# Fitting a minibinder to a heme-degrading domain protein

Our target was a heme-degrading domain-containing protein from Actinomycetes.

Target sequence: MSDTDGAPYRALEPDEKLRVLLAEERELDHDAFDLDDAWAVGSWLRATALERGLGIGIAVSFGEQRVFHAATPGSGAVNDAWLERKFRVVRHFAHSTLAVRTQYEVGGSTFDEAAALDPRQYQAAGGGFPVLVRGMLLGAVGVSGLEMHDDHALVVEALRAHRAGKD

Starting minibinder, 69 residues: MDLKAMTPEELRALHQSRVASGEGKFSLGGEDDPVGAEIFRRFYIAAAKEALNNGNPDLAIFYFRKAFD

Here is the predicted structure of the unmutated complex.
Amino acid sequence: MSDTDGAPYRALEPDEKLRVLLAEERELDHDAFDLDDAWAVGSWLRATALERGLGIGIAVSFGEQRVFHAATPGSGAVNDAWLERKFRVVRHFAHSTLAVRTQYEVGGSTFDEAAALDPRQYQAAGGGFPVLVRGMLLGAVGVSGLEMHDDHALVVEALRAHRAGKD
Amino acid sequence: MDLKAMTPEELRALHQSRVASGEGKFSLGGEDDPVGAEIFRRFYIAAAKEALNNGNPDLAIFYFRKAFD
Repeated sequence: MSDTDGAPYRALEPDEKLRVLLAEERELDHDAFDLDDAWAVGSWLRATALERGLGIGIAVSFGEQRVFHAATPGSGAVNDAWLERKFRVVRHFAHSTLAVRTQYEVGGSTFDEAAALDPRQYQAAGGGFPVLVRGMLLGAVGVSGLEMHDDHALVVEALRAHRAGKD
Repeated sequence: MDLKAMTPEELRALHQSRVASGEGKFSLGGEDDPVGAEIFRRFYIAAAKEALNNGNPDLAIFYFRKAFD
């Protein structure tokens, strides 16, 4: 399995996929998360993307405040637009974008058909992840530029590395 | 209508019909989406049972609470 491999998510049926995704959000809930944490997570993502030759846009936001933004070679303005669409979903639902997508699939529909949100502004594509502090939504971490499951996997990897470094 | 008596297939078909008519399609089991609420109640109960089978009672309690919110 590659370091940014989304294949385990792609292999799961919707019910099992949603269980995995919700468990990740519970695992990665924070006791605290400040601007130094945002820098650490964002910097890890950038360094890792450069090392692996990945062209991505990277962002962390607290509410509407962009507290980290970076880009690696191969990314462009289209990735910034996708980050905003993903972050709107995280702010609206307080779940990762892949989890929101999967919730609609569990219900037997799709995000685009059932959410009644403007698809130009909201896209439930993997790669946006909530920053939860004791269950309360502080913000979001996100990447854009890979296949959506790979984007999701990379964000989860970063958050796990950050948690491990804080222990 | 007794949602708890429906098969998973009947329940999903009803949900899809309500989405097509514009009812309840904004809420993932919210106040105006009783069909979605039953779908997610079943999901969370199943998730809780799996967590118990895996020896994780804290996670199971979390899922049971979600099922009955």

Picture the site on the target in two parts. One was a helix carrying Asp15, Glu16, Arg19 and Arg26 around the nonpolar Leu18 and Leu22. The other comprised helices and loops from Phe93 to Ala115.

Every structure and outcome here came from computational prediction rather than a laboratory measurement. Each trial made swaps in the baseline, the best binder so far, and they were carried forward only if the variant ranked higher.

## Lys25→Tyr + Ile39→Leu

In the Lys25→Tyr + Ile39→Leu variant, predicted recognition of the target was poorer than in the starting design. The binder's loop residue Lys25 had rested against target Ala114, and Ile39, in helix 2, against target Gly107. The variant could not be placed reliably, so the contacts offered no explanation.

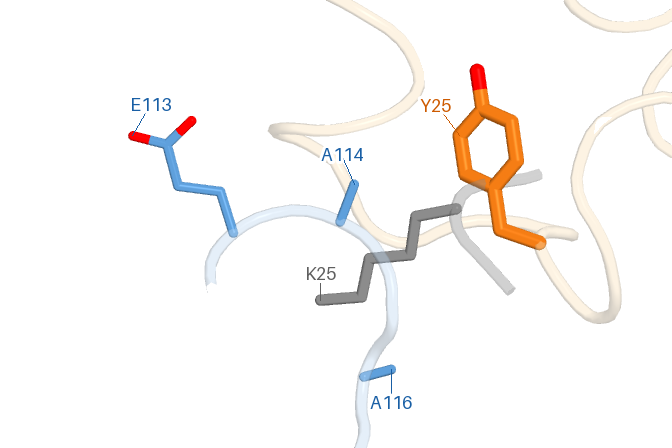
Lys25→Tyr overlaid on the earlier pose near target Glu113, Ala114 and Ala116, with the old side chain gray, the new one orange and target residues blue. In every panel, a dashed line is a polar contact in that particular model; the text follows the consensus of the predictions, so the two can differ.

## Asp58→Gln + Leu59→Ala + Phe62→His

Asp58→Gln + Leu59→Ala + Phe62→His weakened predicted binding. In the binder's helix 3, Phe62 had leaned on target Arg26, while the other two only grazed it. No dependable pose emerged, perhaps because this helix had lost nonpolar surface.

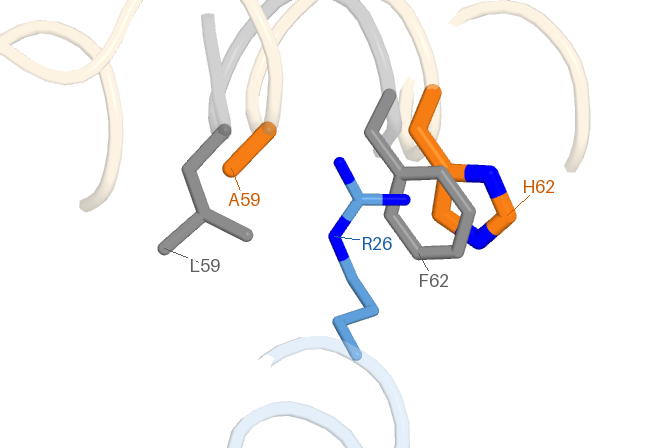
Phe62→His + Leu59→Ala beside target Arg26.

## Leu28→Asp + Ile39→Ala

The Leu28→Asp + Ile39→Ala change hurt modelled binding. Leu28, in the binder's loop, had nestled among target Phe93, Gln103 and Tyr104, while Ile39 met target Gly107. The new pose was uncertain, but a carboxylate would plausibly suit that aromatic patch poorly, and alanine offers less reach than isoleucine.

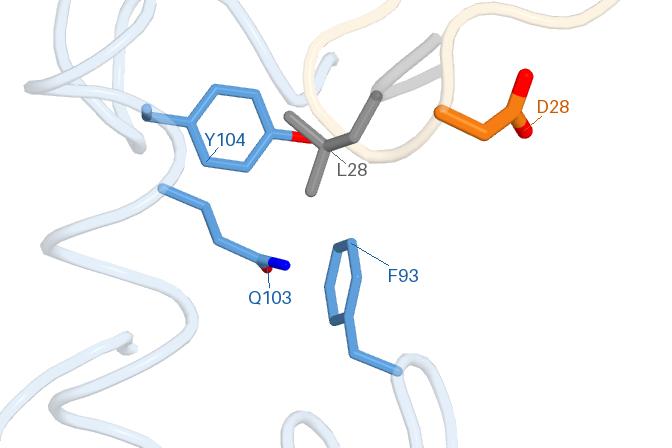
Leu28→Asp overlaid on the earlier pose near target Phe93, Gln103 and Tyr104.

## Gln16→Arg + Ala47→Thr

The binder with Gln16→Arg + Ala47→Thr was predicted to outbind the baseline, and replaced it. In helix 1, Arg16 kept glutamine's hydrogen bond to the backbone of target Gly108. In helix 2, Thr47 lay against target Arg19, as alanine had. Binder Phe40 gained contact with target Gly107, while binder Phe62 left target Arg26. These modest differences did not clearly explain the gain.

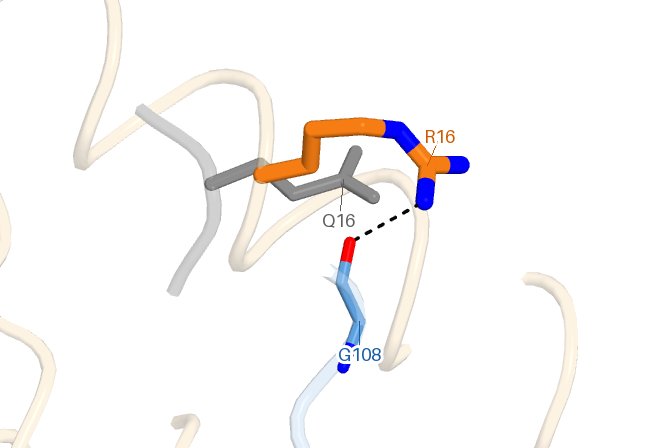
Gln16→Arg beside target Gly108.

## Leu28→Pro + Phe62→Gly

After Leu28→Pro + Phe62→Gly, computed binding was greatly reduced. Leu28 had occupied the target's aromatic patch, whereas Phe62 no longer had a steady partner. The variant found no convincing placement. Proline restricts a backbone and glycine loosens a helix, so either may have disturbed the binder's shape.

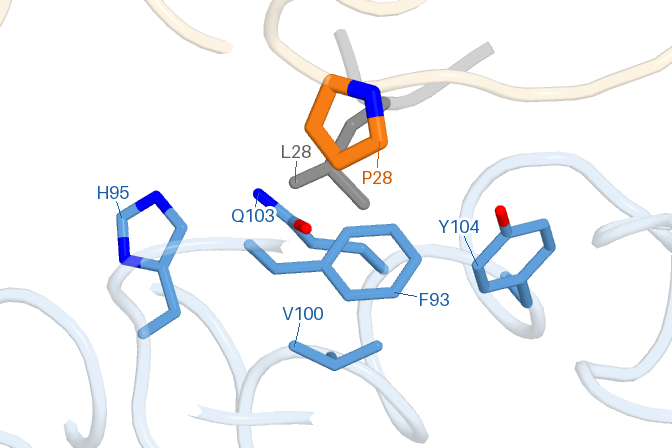
Leu28→Pro near target Phe93, Gln103 and Tyr104.

## Pro8→Ile + Phe43→Trp

Introducing Pro8→Ile + Phe43→Trp raised predicted binding, and both swaps were kept. Position 8, in helix 1, made no lasting target contact before or after. In helix 2, Phe43 had covered target Asp15, Leu18, Arg19 and Leu22. Tryptophan retained those, reached target Val106 and hydrogen-bonded to the Asp15 backbone.

Why might that help? Its larger ring could span both parts of the site, and it has an NH donor that phenylalanine lacks. Elsewhere, binder Val19 met target Ala114, and binder Thr47 gained a hydrogen bond to target Arg19.

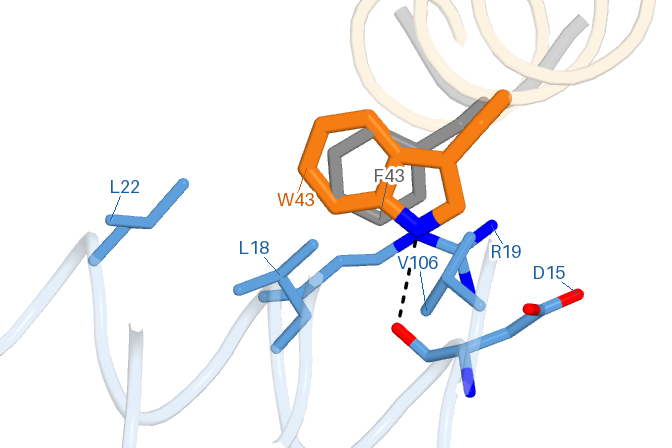
Phe43→Trp among target Asp15, Leu18, Arg19, Leu22 and Val106.

## Gly24→Ala + Ala46→Asp + Glu50→His

In the Gly24→Ala + Ala46→Asp + Glu50→His variant, modelled recognition improved, giving a new baseline. Loop position 24 still had no steady partner, and position 46 in helix 2 still only brushed target Arg19. A turn along, Glu50 had formed a salt bridge with that arginine but sat near the target's negative Glu16.

Histidine stayed against Arg19, so relief from repulsion may have outweighed the lost bridge, although no swap was tested alone. The backbone of binder Phe26 also gained a hydrogen bond to target Tyr104.

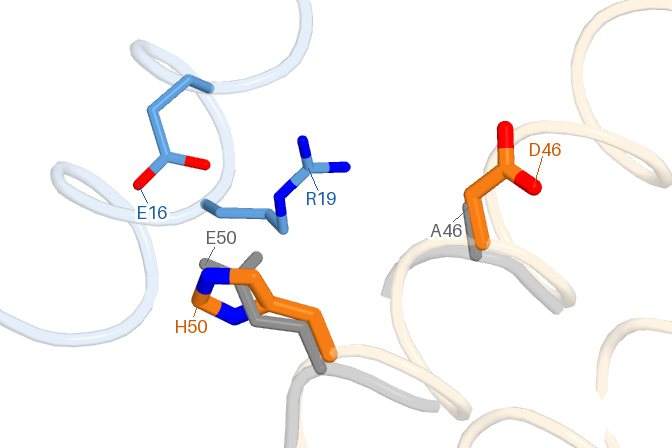
Glu50→His + Ala46→Asp near target Glu16 and Arg19.

## Leu28→Ser + Trp43→Ile

Leu28→Ser + Trp43→Ile weakened computed binding. Serine gave up leucine's contacts with target Phe93, Val100, Gln103 and Tyr104. Isoleucine still touched target Asp15, Leu18 and Val106, but lost Arg19 and the backbone hydrogen bond. Contacts gained elsewhere apparently could not compensate for the smaller side chains.

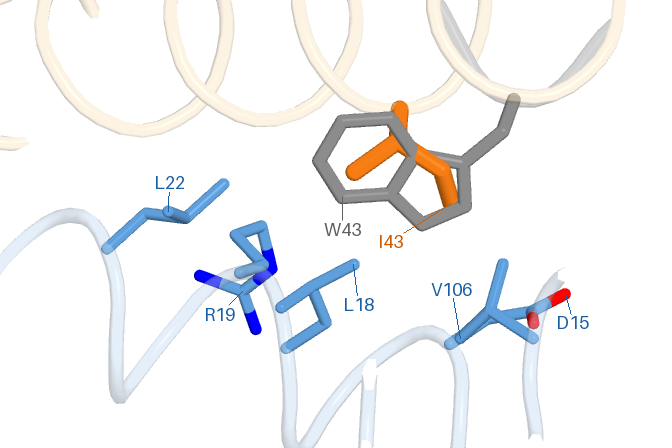
Trp43→Ile near target Asp15, Leu18, Arg19 and Val106.

## Trp43→Gln + Leu59→Ala

The Trp43→Gln + Leu59→Ala change badly hurt predicted binding. Ala59 preserved leucine's contact with target Arg26. Gln43 still hydrogen-bonded to the backbone of target Asp15 and touched Leu18, but lost Arg19 and Val106, and the binder shifted. The hydrogen bond, it seemed, was not enough without the broad ring.

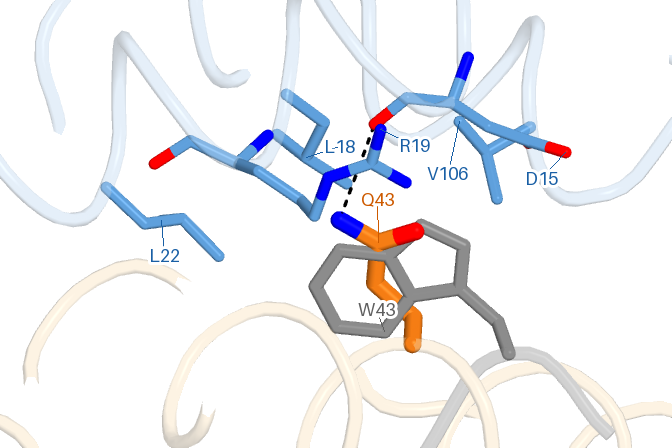
Trp43→Gln near target Asp15, Leu18, Arg19 and Val106.

## Leu28→Asp + His50→Glu

The binder with Leu28→Asp + His50→Glu underperformed the baseline in the prediction. Asp28 merely skimmed the aromatic patch that leucine had filled, and Glu50 hardly reached histidine's partner, target Arg19. The cost of stripping water from aspartate may have kept it out of the patch.

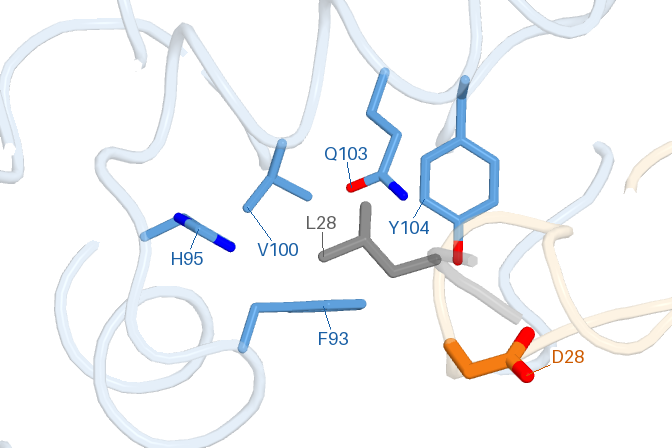
Leu28→Asp near target Phe93, Val100, Gln103 and Tyr104.

## Trp43→His + His50→Glu

After Trp43→His + His50→Glu, expected binding fell sharply. The smaller ring at 43 kept target Asp15 and Leu18 but lost Arg19, Val106 and the hydrogen bond. Glu50 recovered its salt bridge to target Arg19, again near target Glu16. Reduced coverage and renewed repulsion may both have contributed.

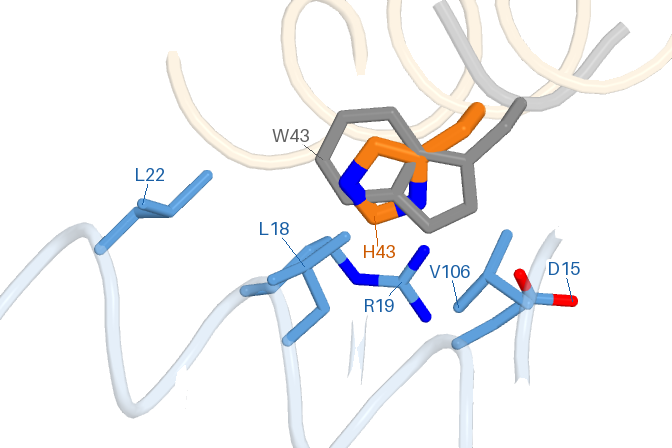
Trp43→His near target Asp15, Leu18, Arg19 and Val106.

## Phe40→Arg + Thr47→Ser

Introducing Phe40→Arg + Thr47→Ser greatly lowered modelled binding. Phe40, in helix 2, had lain across target Gln103, Val106 and Gly107, while Thr47 hydrogen-bonded to target Arg19. With no trustworthy pose, we could only suspect that a flexible, charged chain was a poor substitute for the ring.

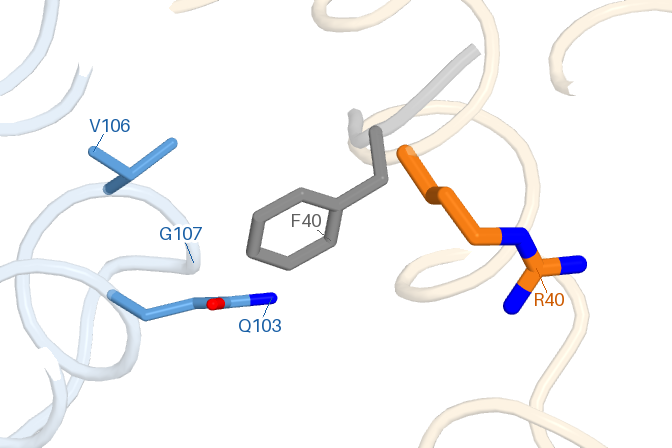
Phe40→Arg overlaid on the earlier pose near target Gln103, Val106 and Gly107.

## Arg12→Glu + Trp43→Phe

In the Arg12→Glu + Trp43→Phe variant, predicted recognition was far poorer than in the baseline. Arg12, in helix 1, had formed a salt bridge with target Asp15 and a hydrogen bond to the backbone of target Val106. The new arrangement was unresolved, but glutamate would likely repel Asp15, and phenylalanine cannot donate tryptophan's hydrogen bond.

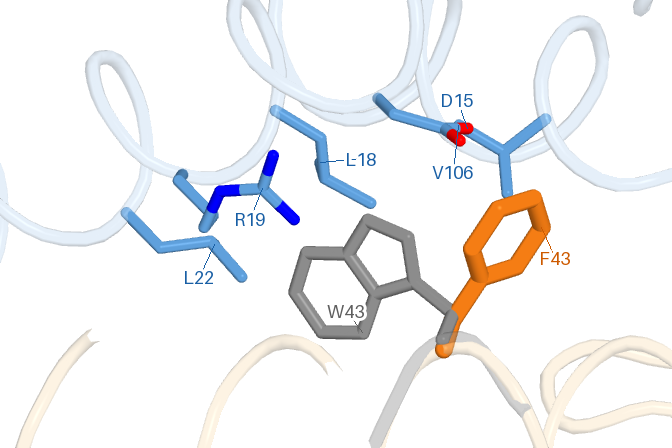
Trp43→Phe overlaid on the earlier pose near target Asp15, Leu18 and Val106.

## Arg12→His + Ile39→Lys + Leu59→Met

Arg12→His + Ile39→Lys + Leu59→Met severely weakened computed binding. The original residues had met target Asp15, Gly107 and Arg26, respectively, and the variant could not be positioned with confidence. Histidine, shorter and mostly neutral, probably could not sustain arginine's salt bridge, though the other swaps may also have mattered.

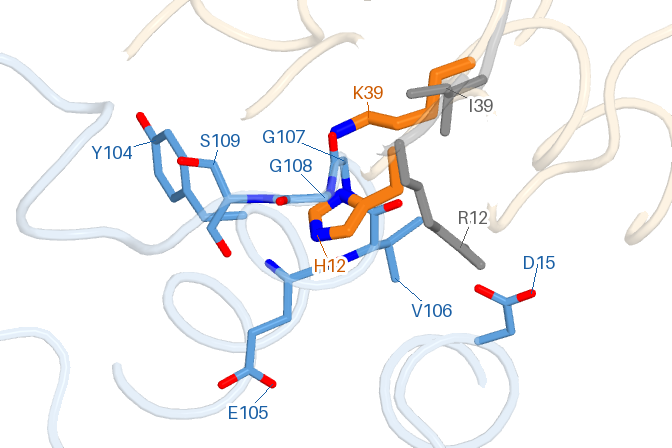
Arg12→His + Ile39→Lys overlaid on the earlier pose near target Asp15, Val106, Gly107 and Gly108.

## Phe40→Ala + His50→Glu

The Phe40→Ala + His50→Glu change greatly hurt predicted binding. Alanine lost the ring's hold on target Gln103, Val106 and Gly107, while Glu50 again paired with target Arg19 near Glu16. The binder moved, and its Leu28 lost target Val100 and Tyr104, suggesting that Phe40 had helped seat the wider interface.

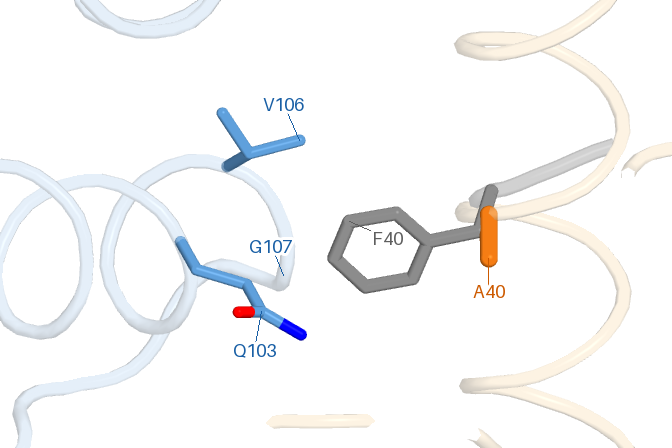
Phe40→Ala near target Gln103, Val106 and Gly107.

## Arg16→Gln + Leu28→Ser + Trp43→Phe

The binder with Arg16→Gln + Leu28→Ser + Trp43→Phe was predicted to fall far short of the baseline. There, Arg16 had formed a salt bridge with target Glu113, Leu28 had filled the aromatic patch, and Trp43 had bonded to target Asp15. No reliable pose remained, perhaps because all these supports changed together.

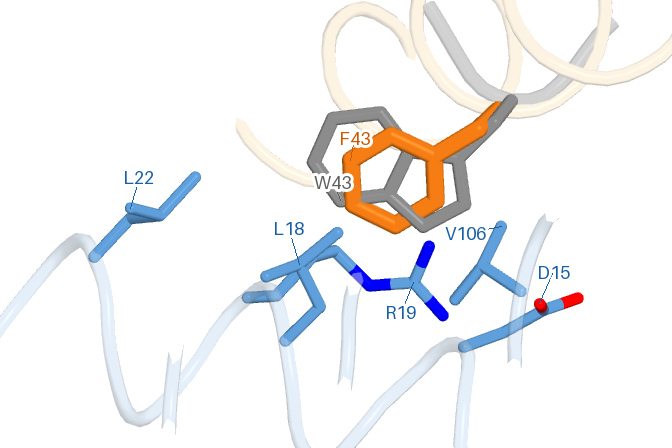
Trp43→Phe overlaid on the earlier pose near target Asp15, Arg19 and Val106.

## Leu28→Ile + Tyr63→Ile

After Leu28→Ile + Tyr63→Ile, modelled binding was much reduced. Leu28 had sat in the aromatic patch, while Tyr63, in helix 3, only grazed target Leu22 and Arg26. The variant's placement was uncertain. Branching nearer the backbone may have spoiled the fit at 28, or losing tyrosine may have unsettled the binder.

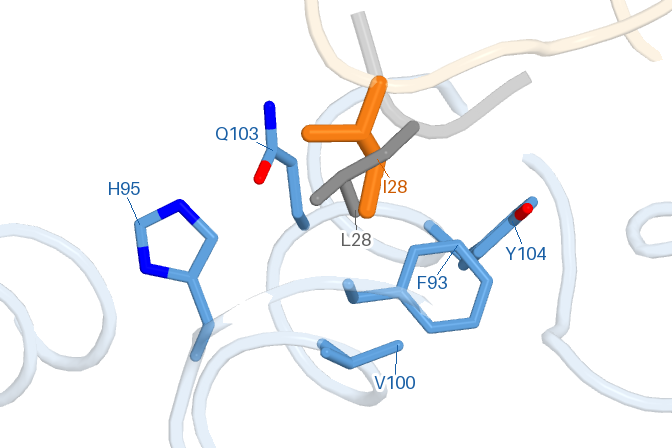
Leu28→Ile near target Phe93, Val100, Gln103 and Tyr104.

## Val19→Leu + Phe40→Lys

Introducing Val19→Leu + Phe40→Lys sharply lowered expected binding. In helix 1, Leu19 lost valine's contact with target Ala114 and just brushed Ser109. Of the ring's former partners, Lys40 only skimmed target Gln103, and the pose changed. Lysine probably lacked the flat surface this spot favored.

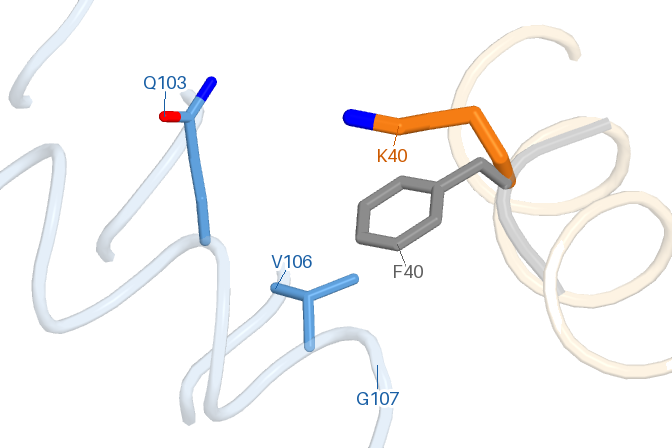
Phe40→Lys near target Gln103, Val106 and Gly107.

## His50→Gln + Leu59→Lys

In the His50→Gln + Leu59→Lys variant, computed recognition was far poorer than in the baseline. Glutamine stayed against target Arg19, as histidine had. Lysine, however, put a positive charge beside target Arg26, where leucine had rested, making repulsion a plausible cause. Binder Phe26 also lost its hydrogen bond to target Tyr104.

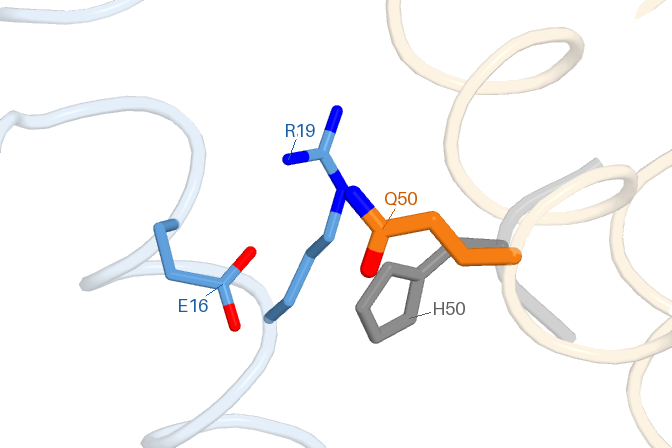
His50→Gln near target Glu16 and Arg19.

## What this target wanted

The best design carried Pro8→Ile + Gln16→Arg + Gly24→Ala + Phe43→Trp + Ala46→Asp + Ala47→Thr + Glu50→His. It ranked far above the start, with a confidently predicted interface.

Final sequence: MDLKAMTIEELRALHRSRVASGEAKFSLGGEDDPVGAEIFRRWYIDTAKHALNNGNPDLAIFYFRKAFD

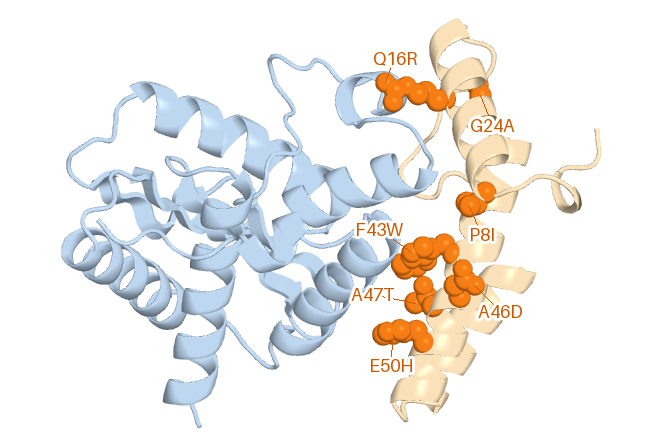
The final complex, with the target pale blue, the binder pale orange and side chains that differ from the start as orange spheres.

So what should you take away? Because swaps came in groups, lessons about single positions remained inferences. The predictions favored a hydrophobic center on the binder: Leu28 against target Phe93 and Tyr104, Phe40 across target Gln103, Val106 and Gly107, and Trp43 spanning target Leu18 and Val106 while bonding to the Asp15 backbone.

Around that center, they favored arginines at binder positions 12 and 16, facing target Asp15 and Glu113, and Thr47 and His50 along target Arg19. Nonpolar Val19, Phe26, Ile39 and Leu59 rounded out the binder's face.

They disfavored variants that shrank the central side chains, put charge at 28 or 40, or set like charges together, as with binder Glu50 near target Glu16 or binder Lys59 near target Arg26.